Interviewer: The target is a tetratricopeptide repeat protein from Pseudomonadota, or possibly one domain of it. What surface does the binder cover?

Designer: A mostly helical one, where exposed hydrophobic side chains lie among polar and charged ones. All the structures and binding effects we discuss are predicted by computer, not measured in a laboratory.

Interviewer: The target sequence is: PATFQQMPANPALTVWLAINKAYLAGAEGGLGPLSLANEAKALLEKVIPTAPNTLDGSAYTSLGSLYYKVPGWPLGFGDDEKAEEMLKKALEINPKGIDPNYFYGDFLAEDGRRTEAKVYLTRAKQAEPRLNRLLADKGRQLEIDAAWEKLK

The starting design, a 93-residue minibinder, is: SEEFEELLKRFIRLFERNTRRLERLMERSKDADDPKFERLEDSGEILFVLFFEVKRADEDYDEDYFEDILAKYEELEAEFDELEEEEEEEEDD

Modelled complex:
């Protein structure tokens, strides 16, 4: 287990750092950003055992998305079974939240499970706004629309 | 367009700076209740939203929405500069 000396002093900042690294990996493209994705994964793995509910389960949401977006063996650590496991945990913590519903819906769409994907993307589109994160919710709604267009 | 592409590059550089700032603060932090962490959390959320919105907006962006994003970006720069100044003052003392 992680020692107390390695427990994040601020789990929310740790998750935000992981999210930043994950988005930089996606923005830079290709296989070159795998070190950023590995760093993000490591940060999230430190948070989950000690503070699993951080940011309404966002550690699970972020780790789950890494598992389905990063290439699988031998190029990377991608693993669709782990992605689904993590995203279901995120939904268990935050079942009505926009983020877990969007990411699980997007995962299902990429996995070819179109009918199921539409259920979760609809839930994400109809999720209650987070009053302290209105700008983030607006951005996610744009992503939901894009994912929905791909399913048509 | 060239202007939009330059804006995207600027936000990627801001993300890189934010990431390095987060790494430095996490490596050096000894006080979980330090108010700098709360401000950094707020700034990080704004930066995440700004980066995502700029990348998502593409060439068909809404100018009013763009101005909102730019204003939040300017607030974020000021927050980061303030945090860096506070860190330097603490190290000199």

How do they fit together?

Designer: On the binder's first helix, L22 and M26 rest against target L13 and L17, and F15 against target N20 and L24. From its second helix, F48, F51 and F52 gather around target Y23, while V49 meets target L135 and A136. Each candidate is compared with the parent sequence, meaning the best design so far.

Interviewer: What does L47M do in the binder's second helix?

Designer: Predicted affinity increases greatly, and this candidate becomes the parent sequence. L47 has no lasting contact with the target, and methionine only grazes target N20. However, N20 trades its hydrogen bond with binder N18 for one with the backbone of binder G44, and binder F37 gains contact with target A9 and N10. The unbranched side chain may let the helix settle more closely.

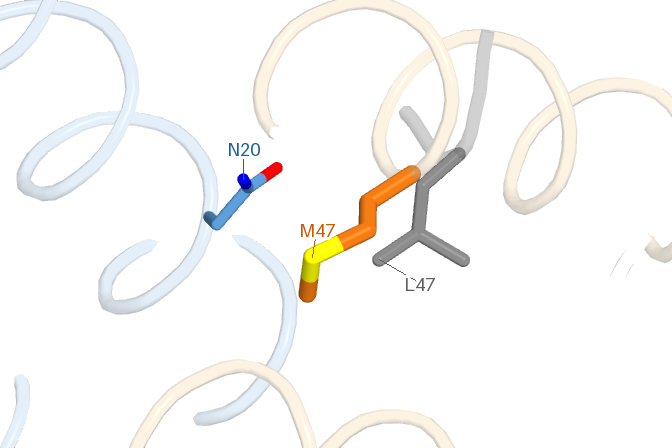
Substitution L47M near target N20, with the old side chain in gray, the new one in orange and target residues in blue. Here and below, any dashes link polar atoms that lie close in one sampled model; the description keeps to bonds found in a majority of the models.

Interviewer: What about E16K in the first helix, with E45R and E53N in the second?

Designer: The predicted effect is strongly negative, so the parent sequence stays. Binder K16 forms a salt bridge with target E28, but R45 loses glutamate's bridge to target R133, and N53 meets target G139 instead of skimming L135. The pose shifts, and binder G44 loses its hydrogen bond to target N20. That rearrangement may be costly, though no single substitution can be blamed.

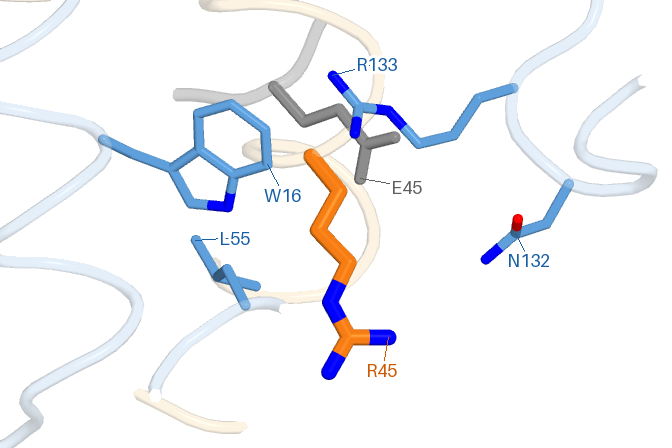
Substitution E45R with target W16, L55, N132 and R133.

Interviewer: And V49D, also in the second helix?

Designer: It is predicted to boost binding and is carried forward. Valine lies against target L135, whereas aspartate makes a salt bridge with target R133. Pairing with that positive charge appears to be worth more than the small hydrophobic contact.

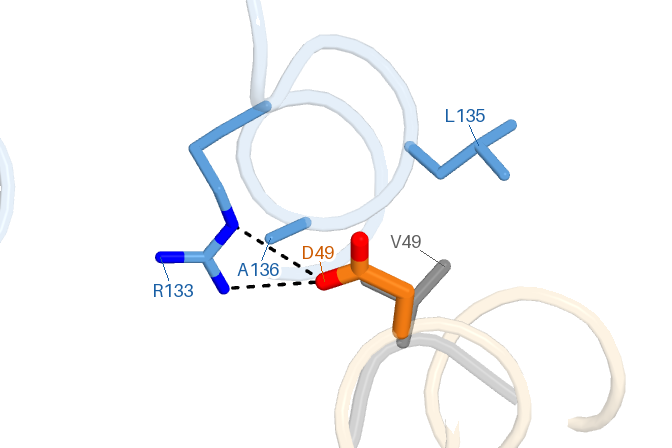
Substitution V49D with target R133, L135 and A136.

Interviewer: How do E41A, R56A and E87L fare together?

Designer: Predicted affinity is about the same, and none is kept. Binder A41 gives up a hydrogen bond to target N10 but touches target A12 and L13. In a binder loop, A56 removes a positive charge near target K138, along with most of arginine's packing there and on L142. Position 87 makes no steady contact either way. Gains and losses may cancel.

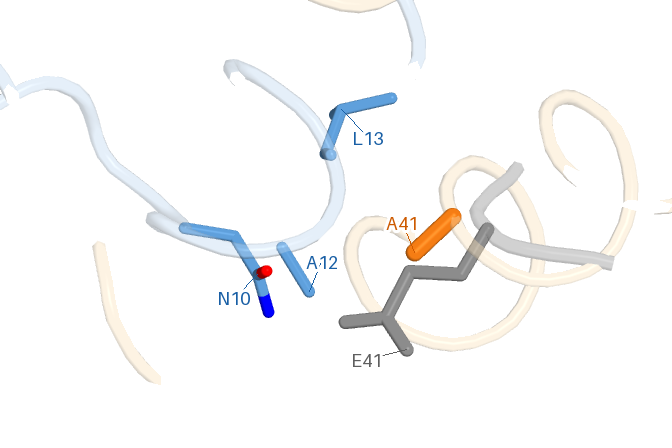
Substitution E41A with target N10, A12 and L13.

Interviewer: What happens with M26A in the first helix?

Designer: Predicted affinity decreases sharply, and methionine stays. It covers target L13 and L17, while alanine loses L17 and only brushes L13 and its neighbors. Binder F37 and L40 also lose contacts nearby. Alanine is probably too short to fill this hydrophobic patch.

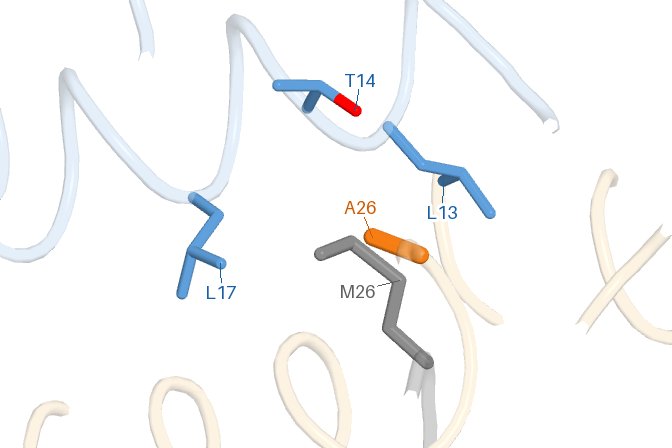
Substitution M26A with target L13, T14 and L17.

Interviewer: And M26F at the same position?

Designer: This is predicted to diminish binding, though less severely, and is dropped. Phenylalanine sits against target L13 and T14 but no longer against L17. A rigid ring seems less able than flexible methionine to fit both leucines.

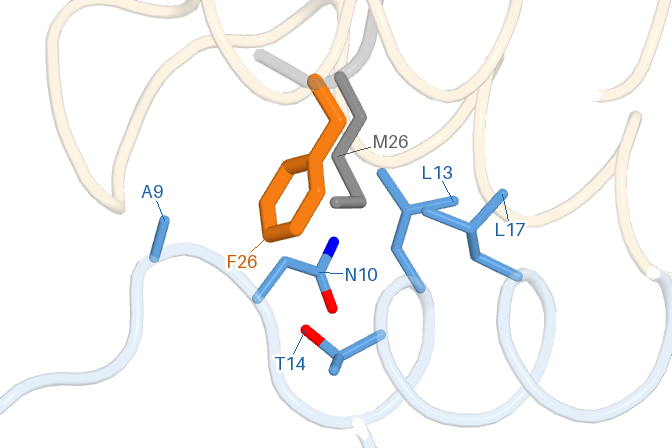
Substitution M26F with target A9, N10, L13, T14 and L17.

Interviewer: What comes of E23L in the first helix, plus E41Y and F52W in the second?

Designer: The predicted effect is strongly negative, and the parent sequence stands. No reliable pose emerges, so the new contacts are unknown. The candidate removes binder E23, which bridges to target K21, and E41, which hydrogen-bonds to target N10, while enlarging the ring beside target Y23. Lost polar partners or crowding could each matter.

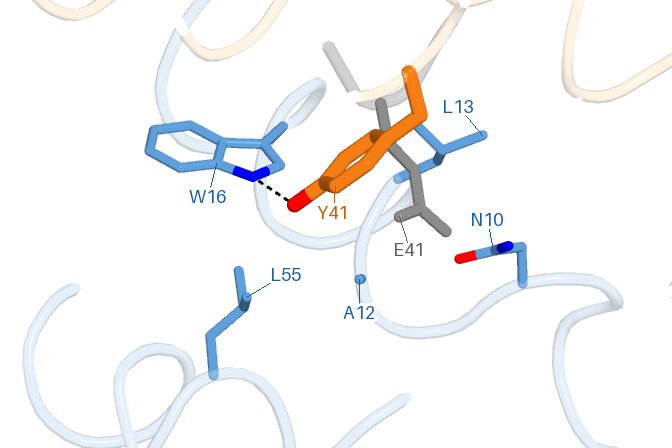
Substitution E41Y with target N10, A12, L13, W16 and L55.

Interviewer: What does A32F do in the loop after the first helix?

Designer: It brings a large decrease in predicted affinity and is discarded. Alanine only skims target A9, while phenylalanine lies against target M7 and N10. The added contact doesn't explain the loss, though the loop may accommodate a bulky ring poorly.

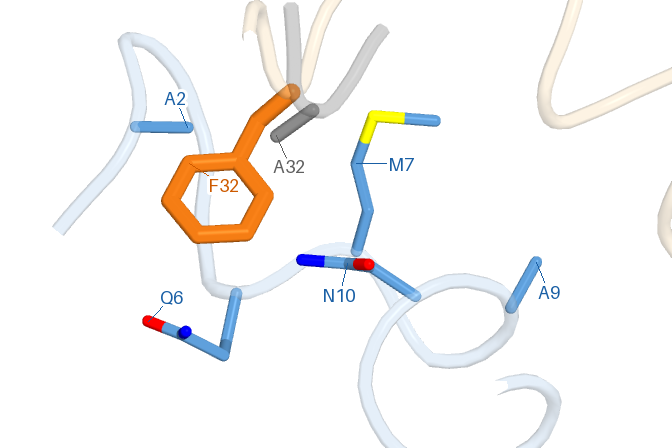
Substitution A32F with target A2, Q6, M7, A9 and N10.

Interviewer: How about E16K alone?

Designer: The predicted effect is neutral, so the parent sequence keeps glutamate. Lysine retains the contact with target L24 and replaces a like-charge encounter with target E28 by a salt bridge. Water may screen these charges enough that the pairing adds little.

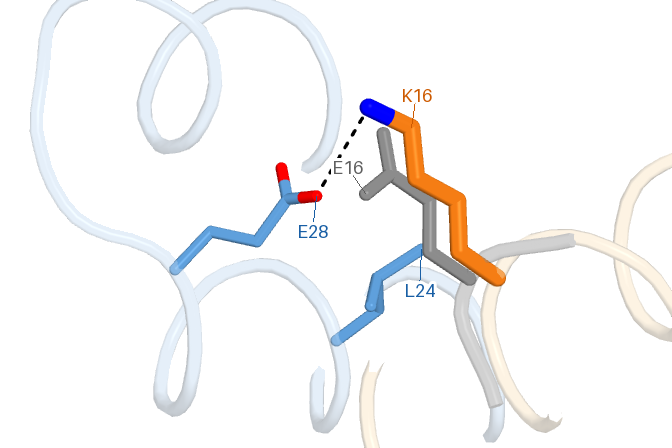
Substitution E16K with target L24 and E28.

Interviewer: And E23F, further along that helix?

Designer: It is predicted to diminish binding greatly and is not kept. Both side chains touch target L17, but phenylalanine cannot make the salt bridge to target K21. That pairing seems valuable even though glutamate also sits near negatively charged target E39.

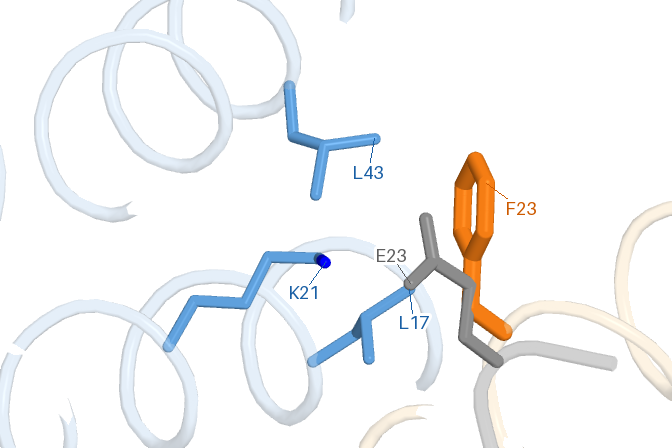
Substitution E23F with target L17, K21 and L43.

Interviewer: What about E45R, F52M and E53G, all in the second helix?

Designer: Predicted affinity increases, and all three enter the parent sequence. Binder R45 loses the salt bridge to target R133 but still lies against it and W16. Binder M52 keeps phenylalanine's contacts with target Y23, G139 and R140, exchanging E143 for A136. Binder G53 has little contact left with target L135, which binder Y65 now meets.

Interviewer: How does that compare with the earlier candidate containing E45R?

Designer: This one has binder D49, which offers target R133 another acidic partner and may make glutamate dispensable. The accompanying substitutions also differ, so the predicted gain belongs to the three as a group.

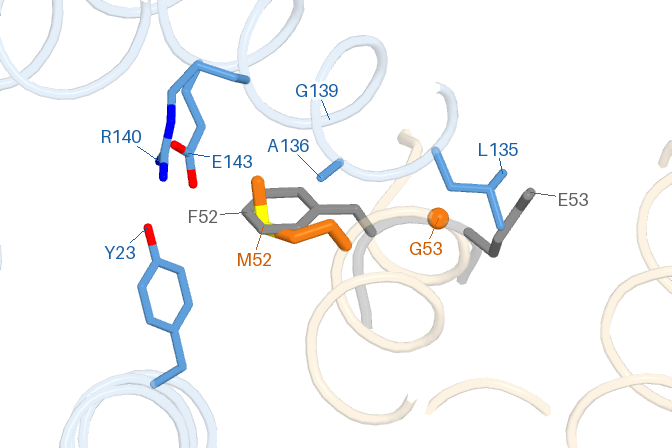
Substitutions F52M and E53G with target Y23, L135, A136, G139, R140 and E143.

Interviewer: What does D33N do in the loop between the first two helices?

Designer: Predicted affinity is essentially unchanged, and aspartate stays. Neither side chain holds a contact with the target, so removing the charge probably matters little.

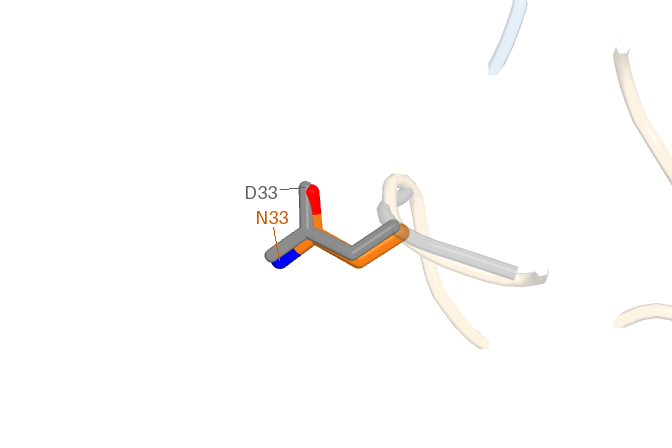
Substitution D33N, with no target residue close enough to draw.

Interviewer: How do F15T, R45N and I69L, one in each helix, turn out?

Designer: Predicted affinity decreases steeply, and all are dropped. Binder T15 still touches target N20 and L24 but loses phenylalanine's contact with Y23. Binder N45 adds a hydrogen bond to target R133, and L69 meets target L135 as isoleucine does. Target N20 also switches its hydrogen bond from the binder's G44 backbone to T19. Losing the ring and that backbone bond are plausible causes, but neither is isolated.

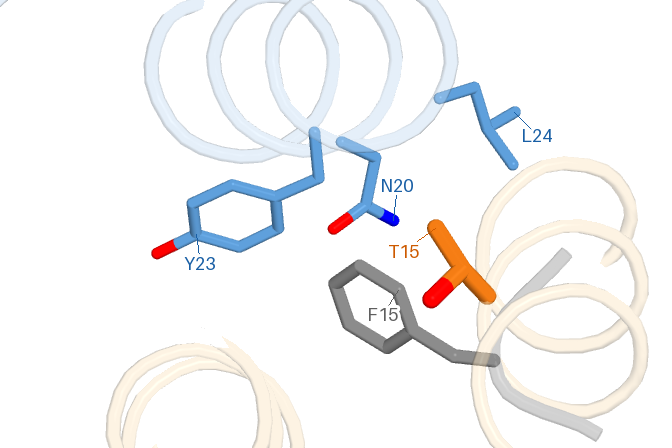
Substitution F15T with target N20, Y23 and L24.

Interviewer: What does E16K do in the current parent sequence?

Designer: Again the predicted effect is neutral, and it is left out. Lysine bridges to target E28 and keeps touching target L24, while binder R56 is no longer close in charge contact with target K138. In two backgrounds, this apparently sensible charge reversal brings no clear benefit.

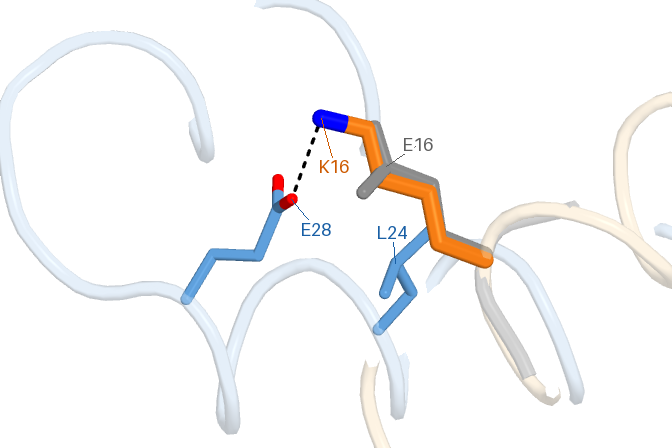
Substitution E16K with target L24 and E28.

Interviewer: And E85A in the third helix?

Designer: Predicted affinity holds level, so the parent sequence remains. Neither residue has a steady target contact. Elsewhere, binder K55 touches target E143, and binder R20 pairs with target E39 while approaching the like charge of K21, all without net effect.

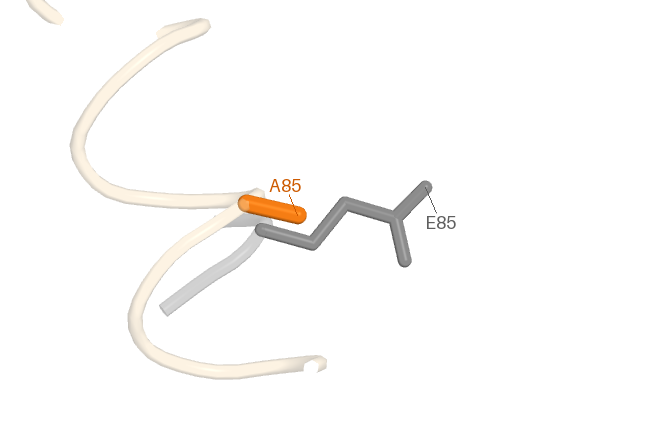
Substitution E85A, with no target residue close enough to draw.

Interviewer: What about E67N, earlier in that helix?

Designer: It is predicted to leave binding much as it is, and is not adopted. Glutamate and asparagine both stay clear of the target.

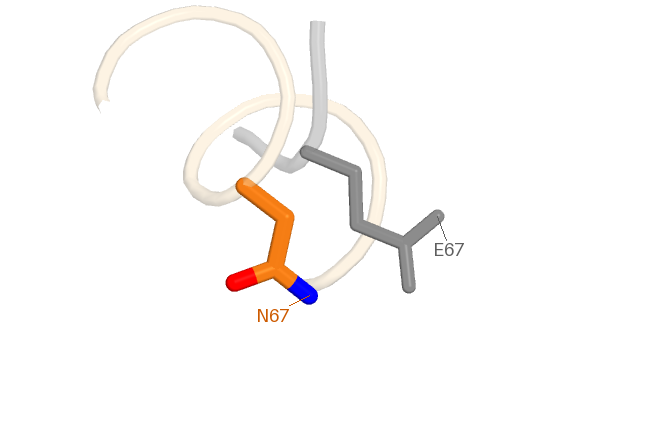
Substitution E67N, with no target residue close enough to draw.

Interviewer: What happens with M26N, L40W and Y65K, again one per helix?

Designer: The predicted effect is negative, and the parent sequence is retained. Binder N26 still touches target L13 and L17 and adds a hydrogen bond to T14. Binder W40 meets target L13 as leucine does, while K65 loses tyrosine's contact with target L135. A polar amide between leucines and the lost aromatic contact could both hurt, but their effects can't be separated.

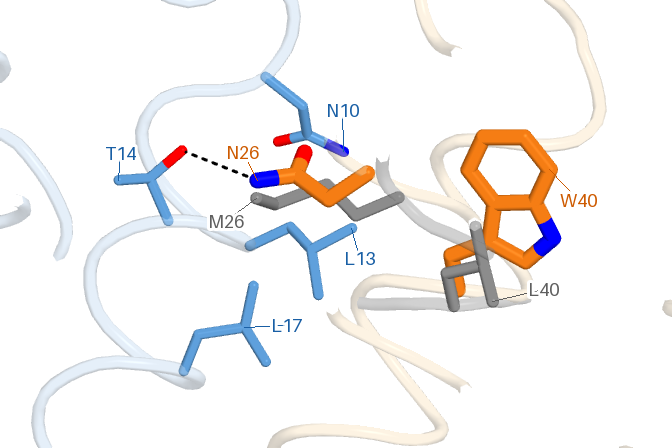
Substitutions M26N and L40W with target N10, L13, T14 and L17.

Interviewer: And E6R, near the start of the first helix?

Designer: There is no appreciable change in predicted affinity, and glutamate stays. Neither side chain engages the target. Binder D49 loses its contact with target A136, apparently at little cost.

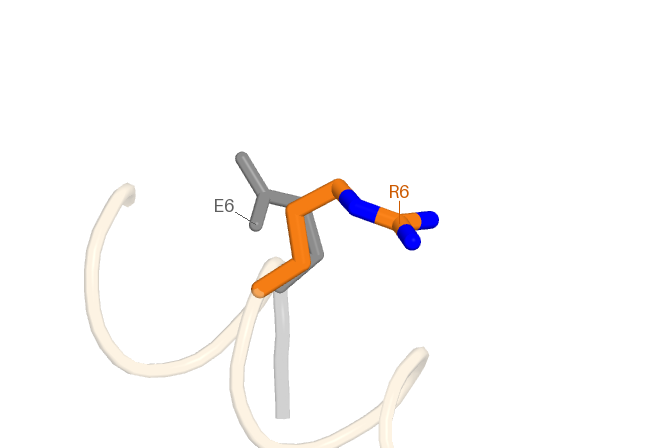
Substitution E6R, with no target residue close enough to draw.

Interviewer: Which design comes out best overall?

Designer: The one carrying L47M, V49D, E45R, F52M and E53G. Its predicted affinity is far higher than the starting design's, and its interface is modelled with confidence.

Its sequence is: SEEFEELLKRFIRLFERNTRRLERLMERSKDADDPKFERLEDSGRIMFDLFMGVKRADEDYDEDYFEDILAKYEELEAEFDELEEEEEEEEDD

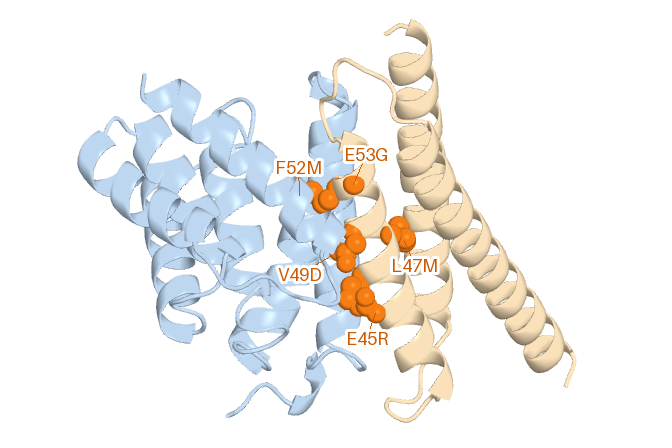
The whole final complex, with the target in pale blue, the binder in pale orange and side chains that differ from the start as orange spheres.

Interviewer: So what does this target want from a binder?

Designer: The predictions favor hydrophobic cover for target L13 and L17, supplied by binder L22 and M26, with F37 and L40 also on L13. Around target Y23, the best design has binder rings F15, F48 and F51 alongside flexible M52, though these are not tested individually. Methionine is favored over leucine at binder position 47, where it accompanies a hydrogen bond from the G44 backbone to target N20. Acidic side chains are favored at binder positions 23 and 49, facing target K21 and R133.

The predictions argue against alanine or phenylalanine at binder position 26, a ring in place of E23, and a bulky ring at loop position 32. They show little to gain from pairing with target E28 or from changing charges away from the interface.